# Designing a minibinder for an AsnC/Lrp ligand binding domain

The target is the transcription regulator AsnC/Lrp ligand binding domain-containing protein from Polymorphobacter, or possibly one domain of it.

Target sequence: MQTFFIFVSCRRGQTYTVGRAILKEVPGVKEVSSISGKWDLLVQLAVDEARDVGELINERLAAIEGIRKTKTLVAYYVYNPEDVFF

Starting binder sequence: MTAVEVPVPSLLDIGGVRVRIYSVRAEAVRLPDGSIIRLELVFENLRGRIVAYRMDLLDYDLDDDDDVEELEILAGALYREFRRSYARAARRHS

In silico complex, binder last:
């Protein structure tokens, strides 16, 4: 399982609609957060390592009307998150 | 800049279990084949040990103000993921 973060800027007035569409149309989305500043949304996406994440972004995310720009980041966990709790 | 710290409460109640958090920060880590940014939440785990909940990121620069702003946002996301994961772990222990 690999985590991606995607910063999204949206057309004016479209942030809420875009955020809902991302939750609906992009499989593997764990969270969509509204943020301020240069970007409007932060998307946390978890995908199976065998899946082509580029296809998800280029086909599913790019199909959503109201998105102006995206920036995709790969996050690497150093620990299994649940193992550090015990 | 060598680190970015995010203020968080040092003592939280998550799922009825108290959690002591010592820091949430982003830090540049130099490796032989390049640099990474390490987002790190240091806390006392359920066994009483001080450990880190950690996420490594590529292609960020702590000297870039836009990158620092993004890292603060990402540290918030790490904190929210930590809270969800801790709540799950605490339920299994109770």
């Amino acid at each position: 399982m690999q985590t991606f973060f995607i910063f999204v800027s949206c057309r004016r007035g479209q942030t809420y609609t875009v955020g809902r569409a991302i939750l609906k149309e992009v499989p593997g989305v764990k969270e969509v957060s509204s943020i301020s500043g240069k970007w409007d949304l932060l998307v946390q996406l978890a995908v199976d390592e065998a899946r082509d994440v580029g296809e998800l972004i280029n086909e599913r995310l790019a199909a959503i009307e109201g998105i102006r720009k995206t920036k995709t980041l790969v996050a690497y966990y150093v620990y299994n998150p649940e193992d550090v709790f015990f | 800049m060598t680190a970015v710290e995010v203020p968080v409460p040092s003592l939280l109640d998550i799922g009825g279990v108290r959690v002591r958090i010592y820091s949430v920060r982003a830090e540049a880590v130099r490796l032989p084949d390049g640099s990474i940014i390490r987002l790190e939440l240091v806390f006392e785990n359920l066994r009483g040990r001080i450990v880190a909940y950690r996420m490594d990121l590529l292609d960020y620069d702590l000297d870039d103000d836009d990158d620092v702003e993004e890292l603060e946002i990402l540290a918030g996301a790490l904190y929210r993921e930590f809270r969800r994961s801790y709540a799950r772990a605490a339920r299994r222990h109770s």

All structures and outcomes here are computed predictions that have not been tested by experiment.

## The binder's helix and fourth strand

The first candidate carries L74W in the binder's helix, where leucine nestles among the target's F5, F7, L42 and L73. Predicted affinity is far lower than for the starting design, and the binder no longer has a reliably modelled position on the target. The large, rigid indole of tryptophan probably cannot fit the space that leucine fills.

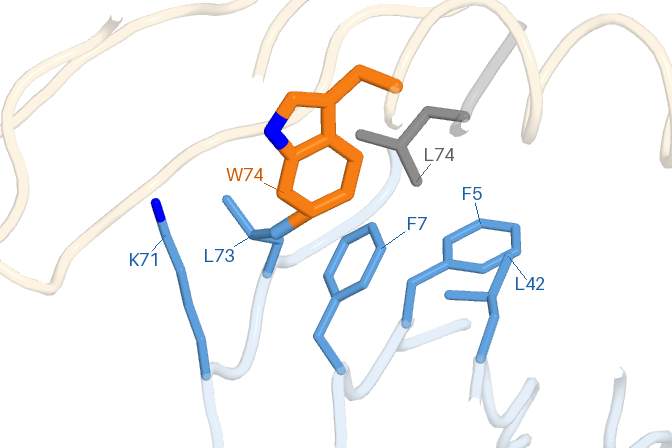
L74W near target F5, F7, L42, K71 and L73, with the old side chain in gray, the new one in orange and the target's residues in blue. The close-ups each come from a single predicted structure, whose polar contacts are dashed; the description keeps to bonds found in a majority of the models.

Farther along the helix, Y86L replaces a tyrosine that lies against target F85. By the score, this candidate is level with the start. The binder shifts, and the leucine meets target V84 instead. Binder N45 moves its hydrogen bond from the backbone of target V84 to that of D83, while binder F43 loses target F85. The new contacts seem to offset the lost ones, and the tyrosine is kept.

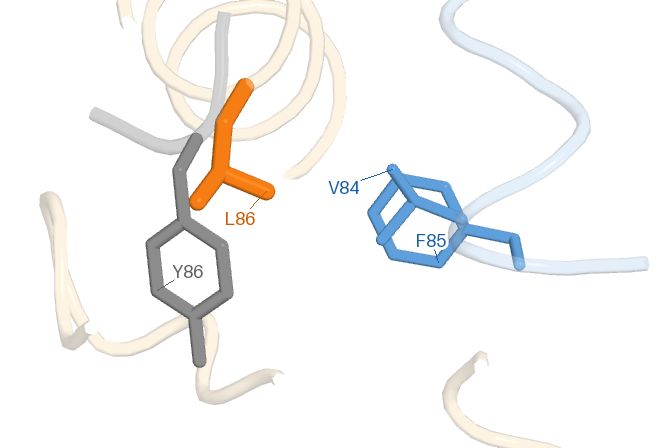
Y86L beside target V84 and F85.

N45T changes a residue on the binder's fourth strand that hydrogen-bonds to the backbone of target V84 and touches F85. Predicted affinity is essentially unchanged, so the start remains the best design so far. Threonine rests against V84 without the hydrogen bond, and binder L46 loses its backbone bond to target F85. Gains elsewhere may compensate, including a hydrogen bond from binder E81 to target Q44.

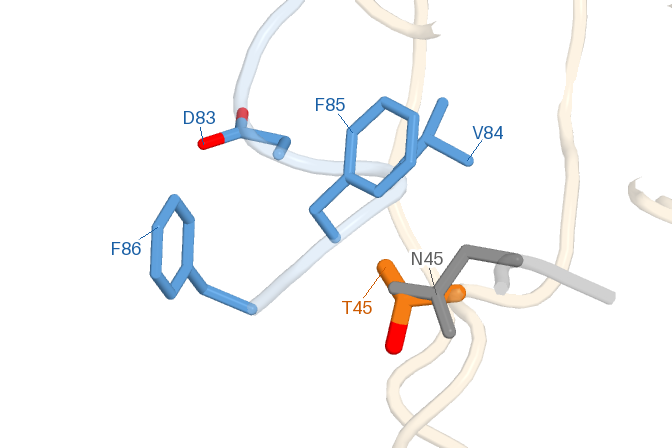
N45T with target D83, V84, F85 and F86.

Back on the helix, R84Y replaces an arginine that forms a salt bridge with target E31 and a hydrogen bond with Q44. The mutation is predicted to weaken binding. Tyrosine makes no lasting contact with the target. This polar spot probably suits arginine's positive charge and flexible reach, neither of which tyrosine offers.

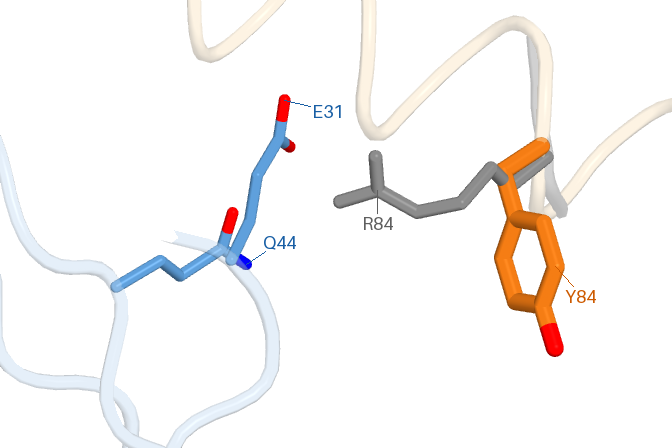
R84Y opposite target E31 and Q44.

## The fifth strand beside target Y77 to Y79

On the binder's fifth strand, Y53W enlarges an aromatic side chain that touches target P81 and F85. The candidate is neither superior nor inferior by the score, and it is set aside. Tryptophan keeps those contacts and also reaches target Y77. There appears to be room for a larger ring here, but little reward for it.

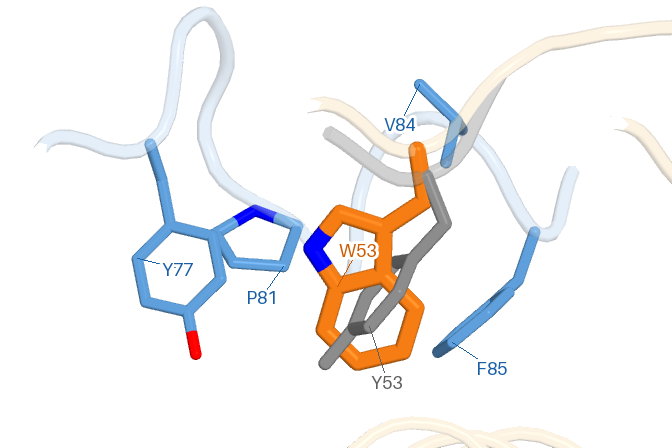
Y53W among target Y77, P81, V84 and F85.

At the next position, R54A shortens an arginine that lies across target V78 and Y79 without forming a salt bridge. This mutation is predicted to strengthen binding, and the candidate becomes the best design so far. Alanine still touches V78, and the two residues now share a backbone hydrogen bond. Binder R38 also reaches target V78, and binder Y53 meets target Y77. Removing the long side chain probably lets the strand settle closer to the target, showing how a smaller residue can make room for backbone pairing.

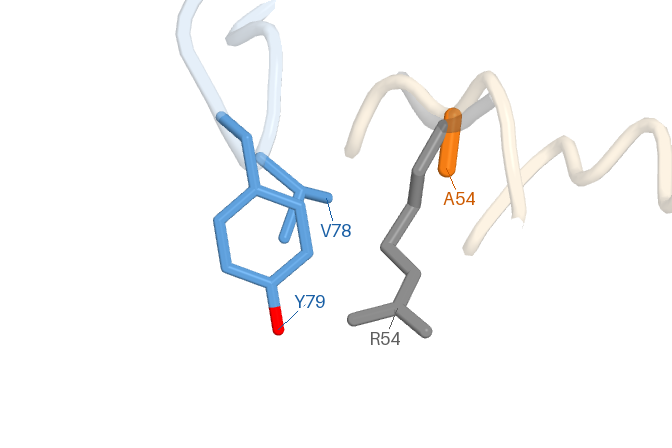
R54A next to target V78 and Y79.

## The hydrophobic surface around target F5 and L73

With R54A in place, the next candidate adds M55Y. The binder's methionine contacts target F5, A75 and Y77. Predicted affinity stays about where it was, and the mutation is not carried forward. Tyrosine keeps F5 and A75 but exchanges Y77 for L73 and V74, while binder L57 loses target A75. The ring seems mostly to redistribute the packing along the strand.

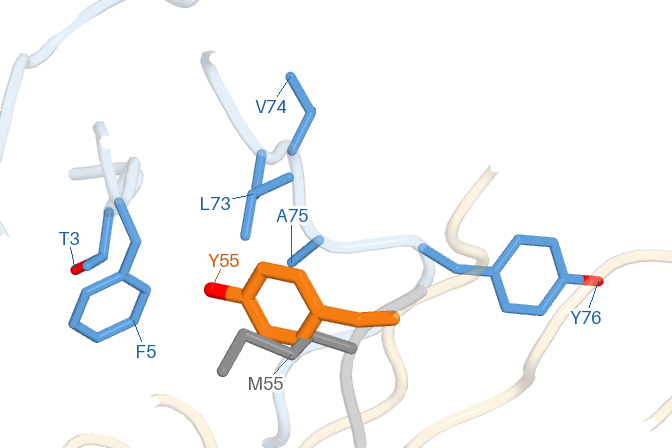
M55Y near target F5, L73, V74, A75 and Y76, with the old binder laid onto the new pose.

L57Y alters the end of the same strand, where leucine touches only target A75. This candidate is inferior by the score to the R54A design. Yet tyrosine contacts more of the target, spreading over F5, L73, V74 and A75, so the contacts alone do not explain the result. The ring may crowd the site, or its hydroxyl may be poorly placed among nonpolar groups.

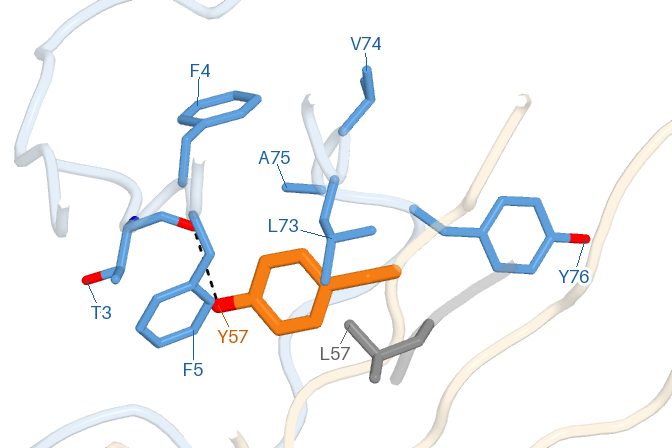
L57Y with target F5, L73, V74, A75 and Y76.

L74I returns to the helix leucine that sits among target F5, F7, L42 and L73. Predicted affinity is lower than for the best design so far. Isoleucine holds on to F5 and F7 but loses L42 and L73, although binder I73 picks up target L42. Isoleucine matches leucine in size but branches nearer the backbone. Taken with the tryptophan result, this suggests that the pocket selects for shape as well as hydrophobicity.

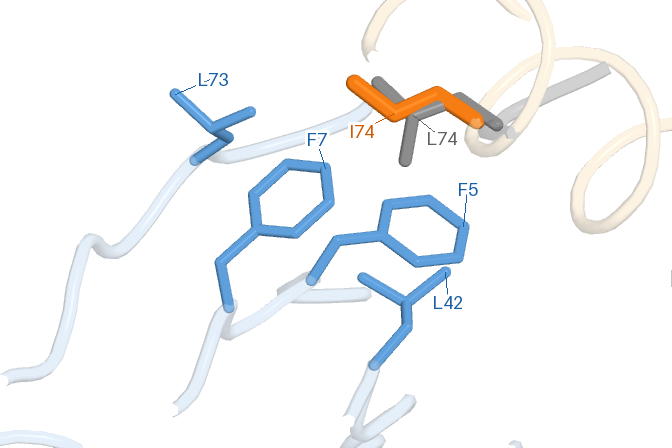
L74I facing target F5, F7, L42 and L73.

Another candidate carries L57V, at the strand position where leucine meets target A75. It is superior by the score and becomes the best design so far, so later candidates contain both R54A and L57V. Though smaller, valine touches target L73 as well as A75, and binder I73 gains target L42. Valine is well suited to strands, and its compact shape may let the surrounding surfaces close together. That reading also fits the poorer result with bulky tyrosine.

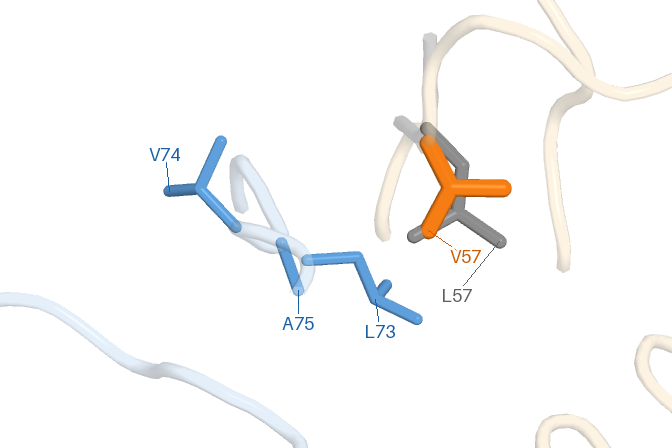
L57V against target L73, V74 and A75.

## The strand pairing at target Y76

D56S changes the neighbouring binder residue, an aspartate that shares a backbone hydrogen bond with target Y76 and now also touches V78. The mutation is predicted to weaken binding. Serine preserves the backbone bond but does not reach V78. Binder R38 and A54 lose their packing against that valine too, and binder V57 loses target A75. Aspartate may help hold this stretch in place, so a side chain can matter even where the hydrogen bond comes from the backbone.

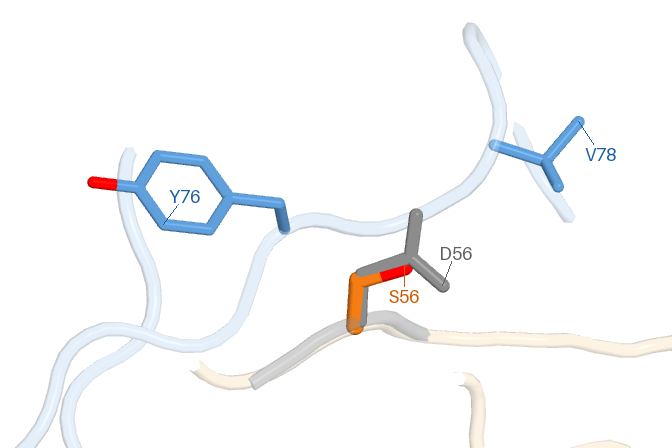
D56S alongside target Y76 and V78.

## The target's C-terminal end

V51L lengthens a side chain on the binder's fifth strand that rests on target V84. Relative to the best design so far, predicted affinity is lower. Leucine still meets V84, but binder N45 loses its hydrogen bond to that residue's backbone, and binder L46 loses both its backbone bond and its packing with target F85. Leucine branches farther from the backbone than valine does, which may nudge the target's tail out of position.

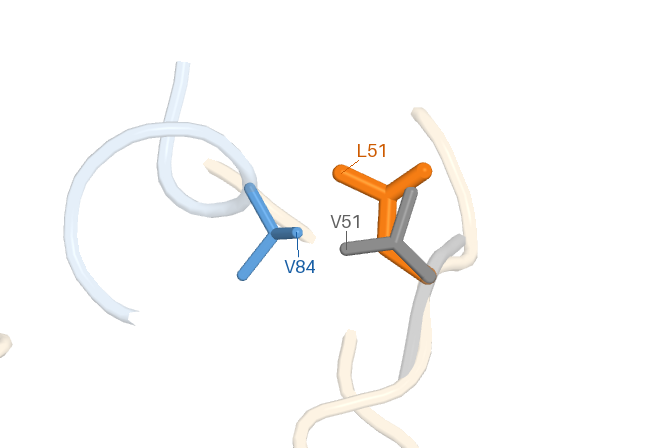
V51L beside target V84.

On the fourth strand, F43V replaces a phenylalanine that lies against target V84 and F85. The candidate is far inferior by the score. Valine reaches only V84, and binder N45 and L46 lose, respectively, their packing and their backbone bond with target F85. Binder I50 and Y86 make new contacts with target V84, apparently to little benefit. The phenyl ring probably provides a platform that positions F85 for the rest of the binder.

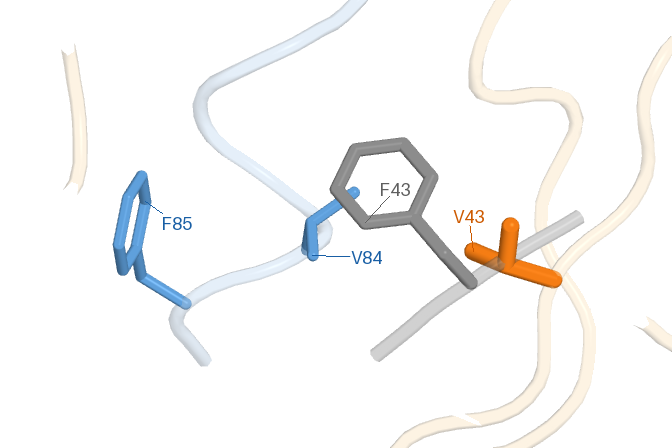
F43V with target V84 and F85.

F43I puts a different branched residue in place of that ring, again starting from its contacts with target V84 and F85. This too is predicted to weaken binding greatly. Isoleucine touches only V84, and the same links from binder N45 and L46 to target F85 disappear, although N45 gains target F86. An extra carbon does not restore the fit, which suggests that the site needs the reach or flat face of phenylalanine.

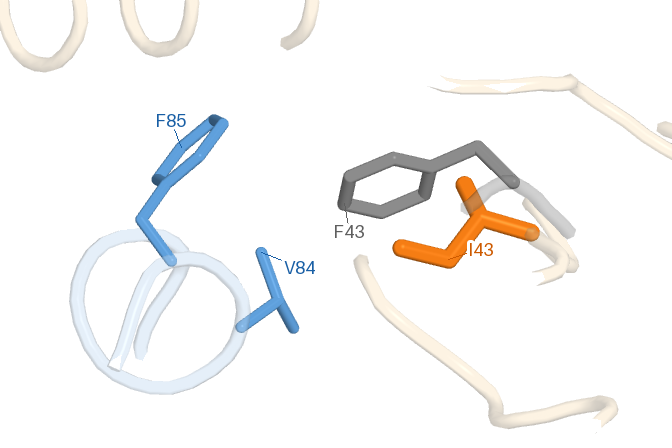
F43I near target V84 and F85.

Near the end of the binder's helix, H93N replaces a histidine that touches target F86. Predicted affinity hardly moves, and histidine is retained. Asparagine also contacts F86, while the salt bridge from binder R92 to target E82 is lost. Neither the histidine ring nor that ion pair seems to contribute much at this edge of the interface.

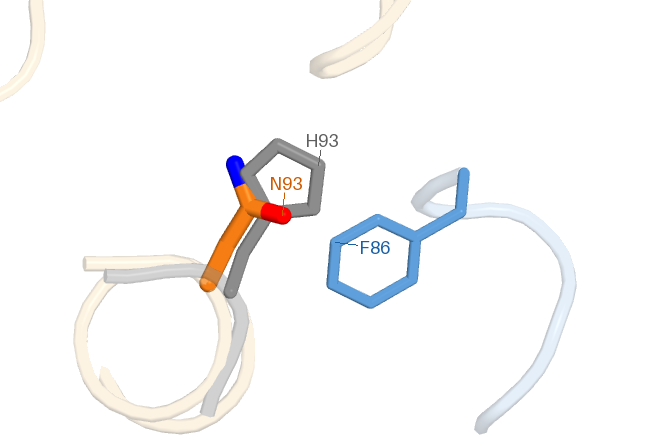
H93N next to target F86.

V51I revisits the binder valine that sits on target V84. By the score, the candidate is on a par with the best design so far, which stays unchanged. Isoleucine keeps the V84 contact without the nearby losses seen with leucine. Like valine, it branches at the beta carbon, so the position of the branch seems to matter more here than one added carbon.

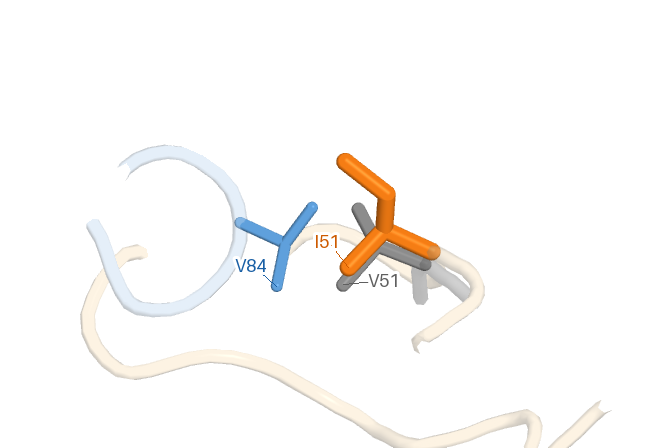
V51I against target V84.

## The whole interface

The best design overall carries R54A and L57V. Its predicted affinity is far higher than that of the start, and its interface is modelled with confidence.

Final binder sequence: MTAVEVPVPSLLDIGGVRVRIYSVRAEAVRLPDGSIIRLELVFENLRGRIVAYAMDVLDYDLDDDDDVEELEILAGALYREFRRSYARAARRHS

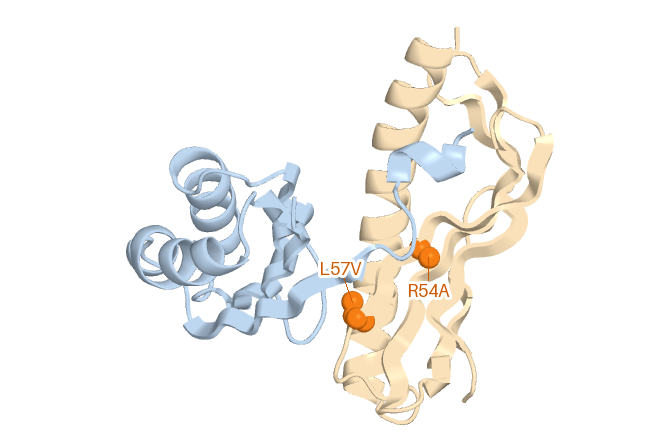
The final complex, with the target in pale blue, the binder in pale orange and the side chains changed from the start as orange spheres.

The predictions favor a binder that pairs its backbone with target Y76 and V78 and uses compact side chains along that strand: alanine at binder position 54 and valine at 57, with aspartate kept at 56. They also favor two closely fitted hydrophobic anchors. Binder L74 fills the pocket formed by target F5, F7, L42 and L73, while binder F43 supports target V84 and F85, helped by valine or isoleucine at binder position 51. Opposite target E31 and Q44, the predictions favor keeping arginine at binder position 84.

Binder positions 45, 53, 55, 86 and 93 each tolerate the one substitute tried, without a predicted gain. The changes to avoid, by these predictions, are tryptophan or isoleucine at 74, valine or isoleucine at 43, leucine at 51, serine at 56, and tyrosine at 57 or 84. On this target, the predictions favor side chains that fit their space and preserve backbone pairing over those that simply touch more of the surface.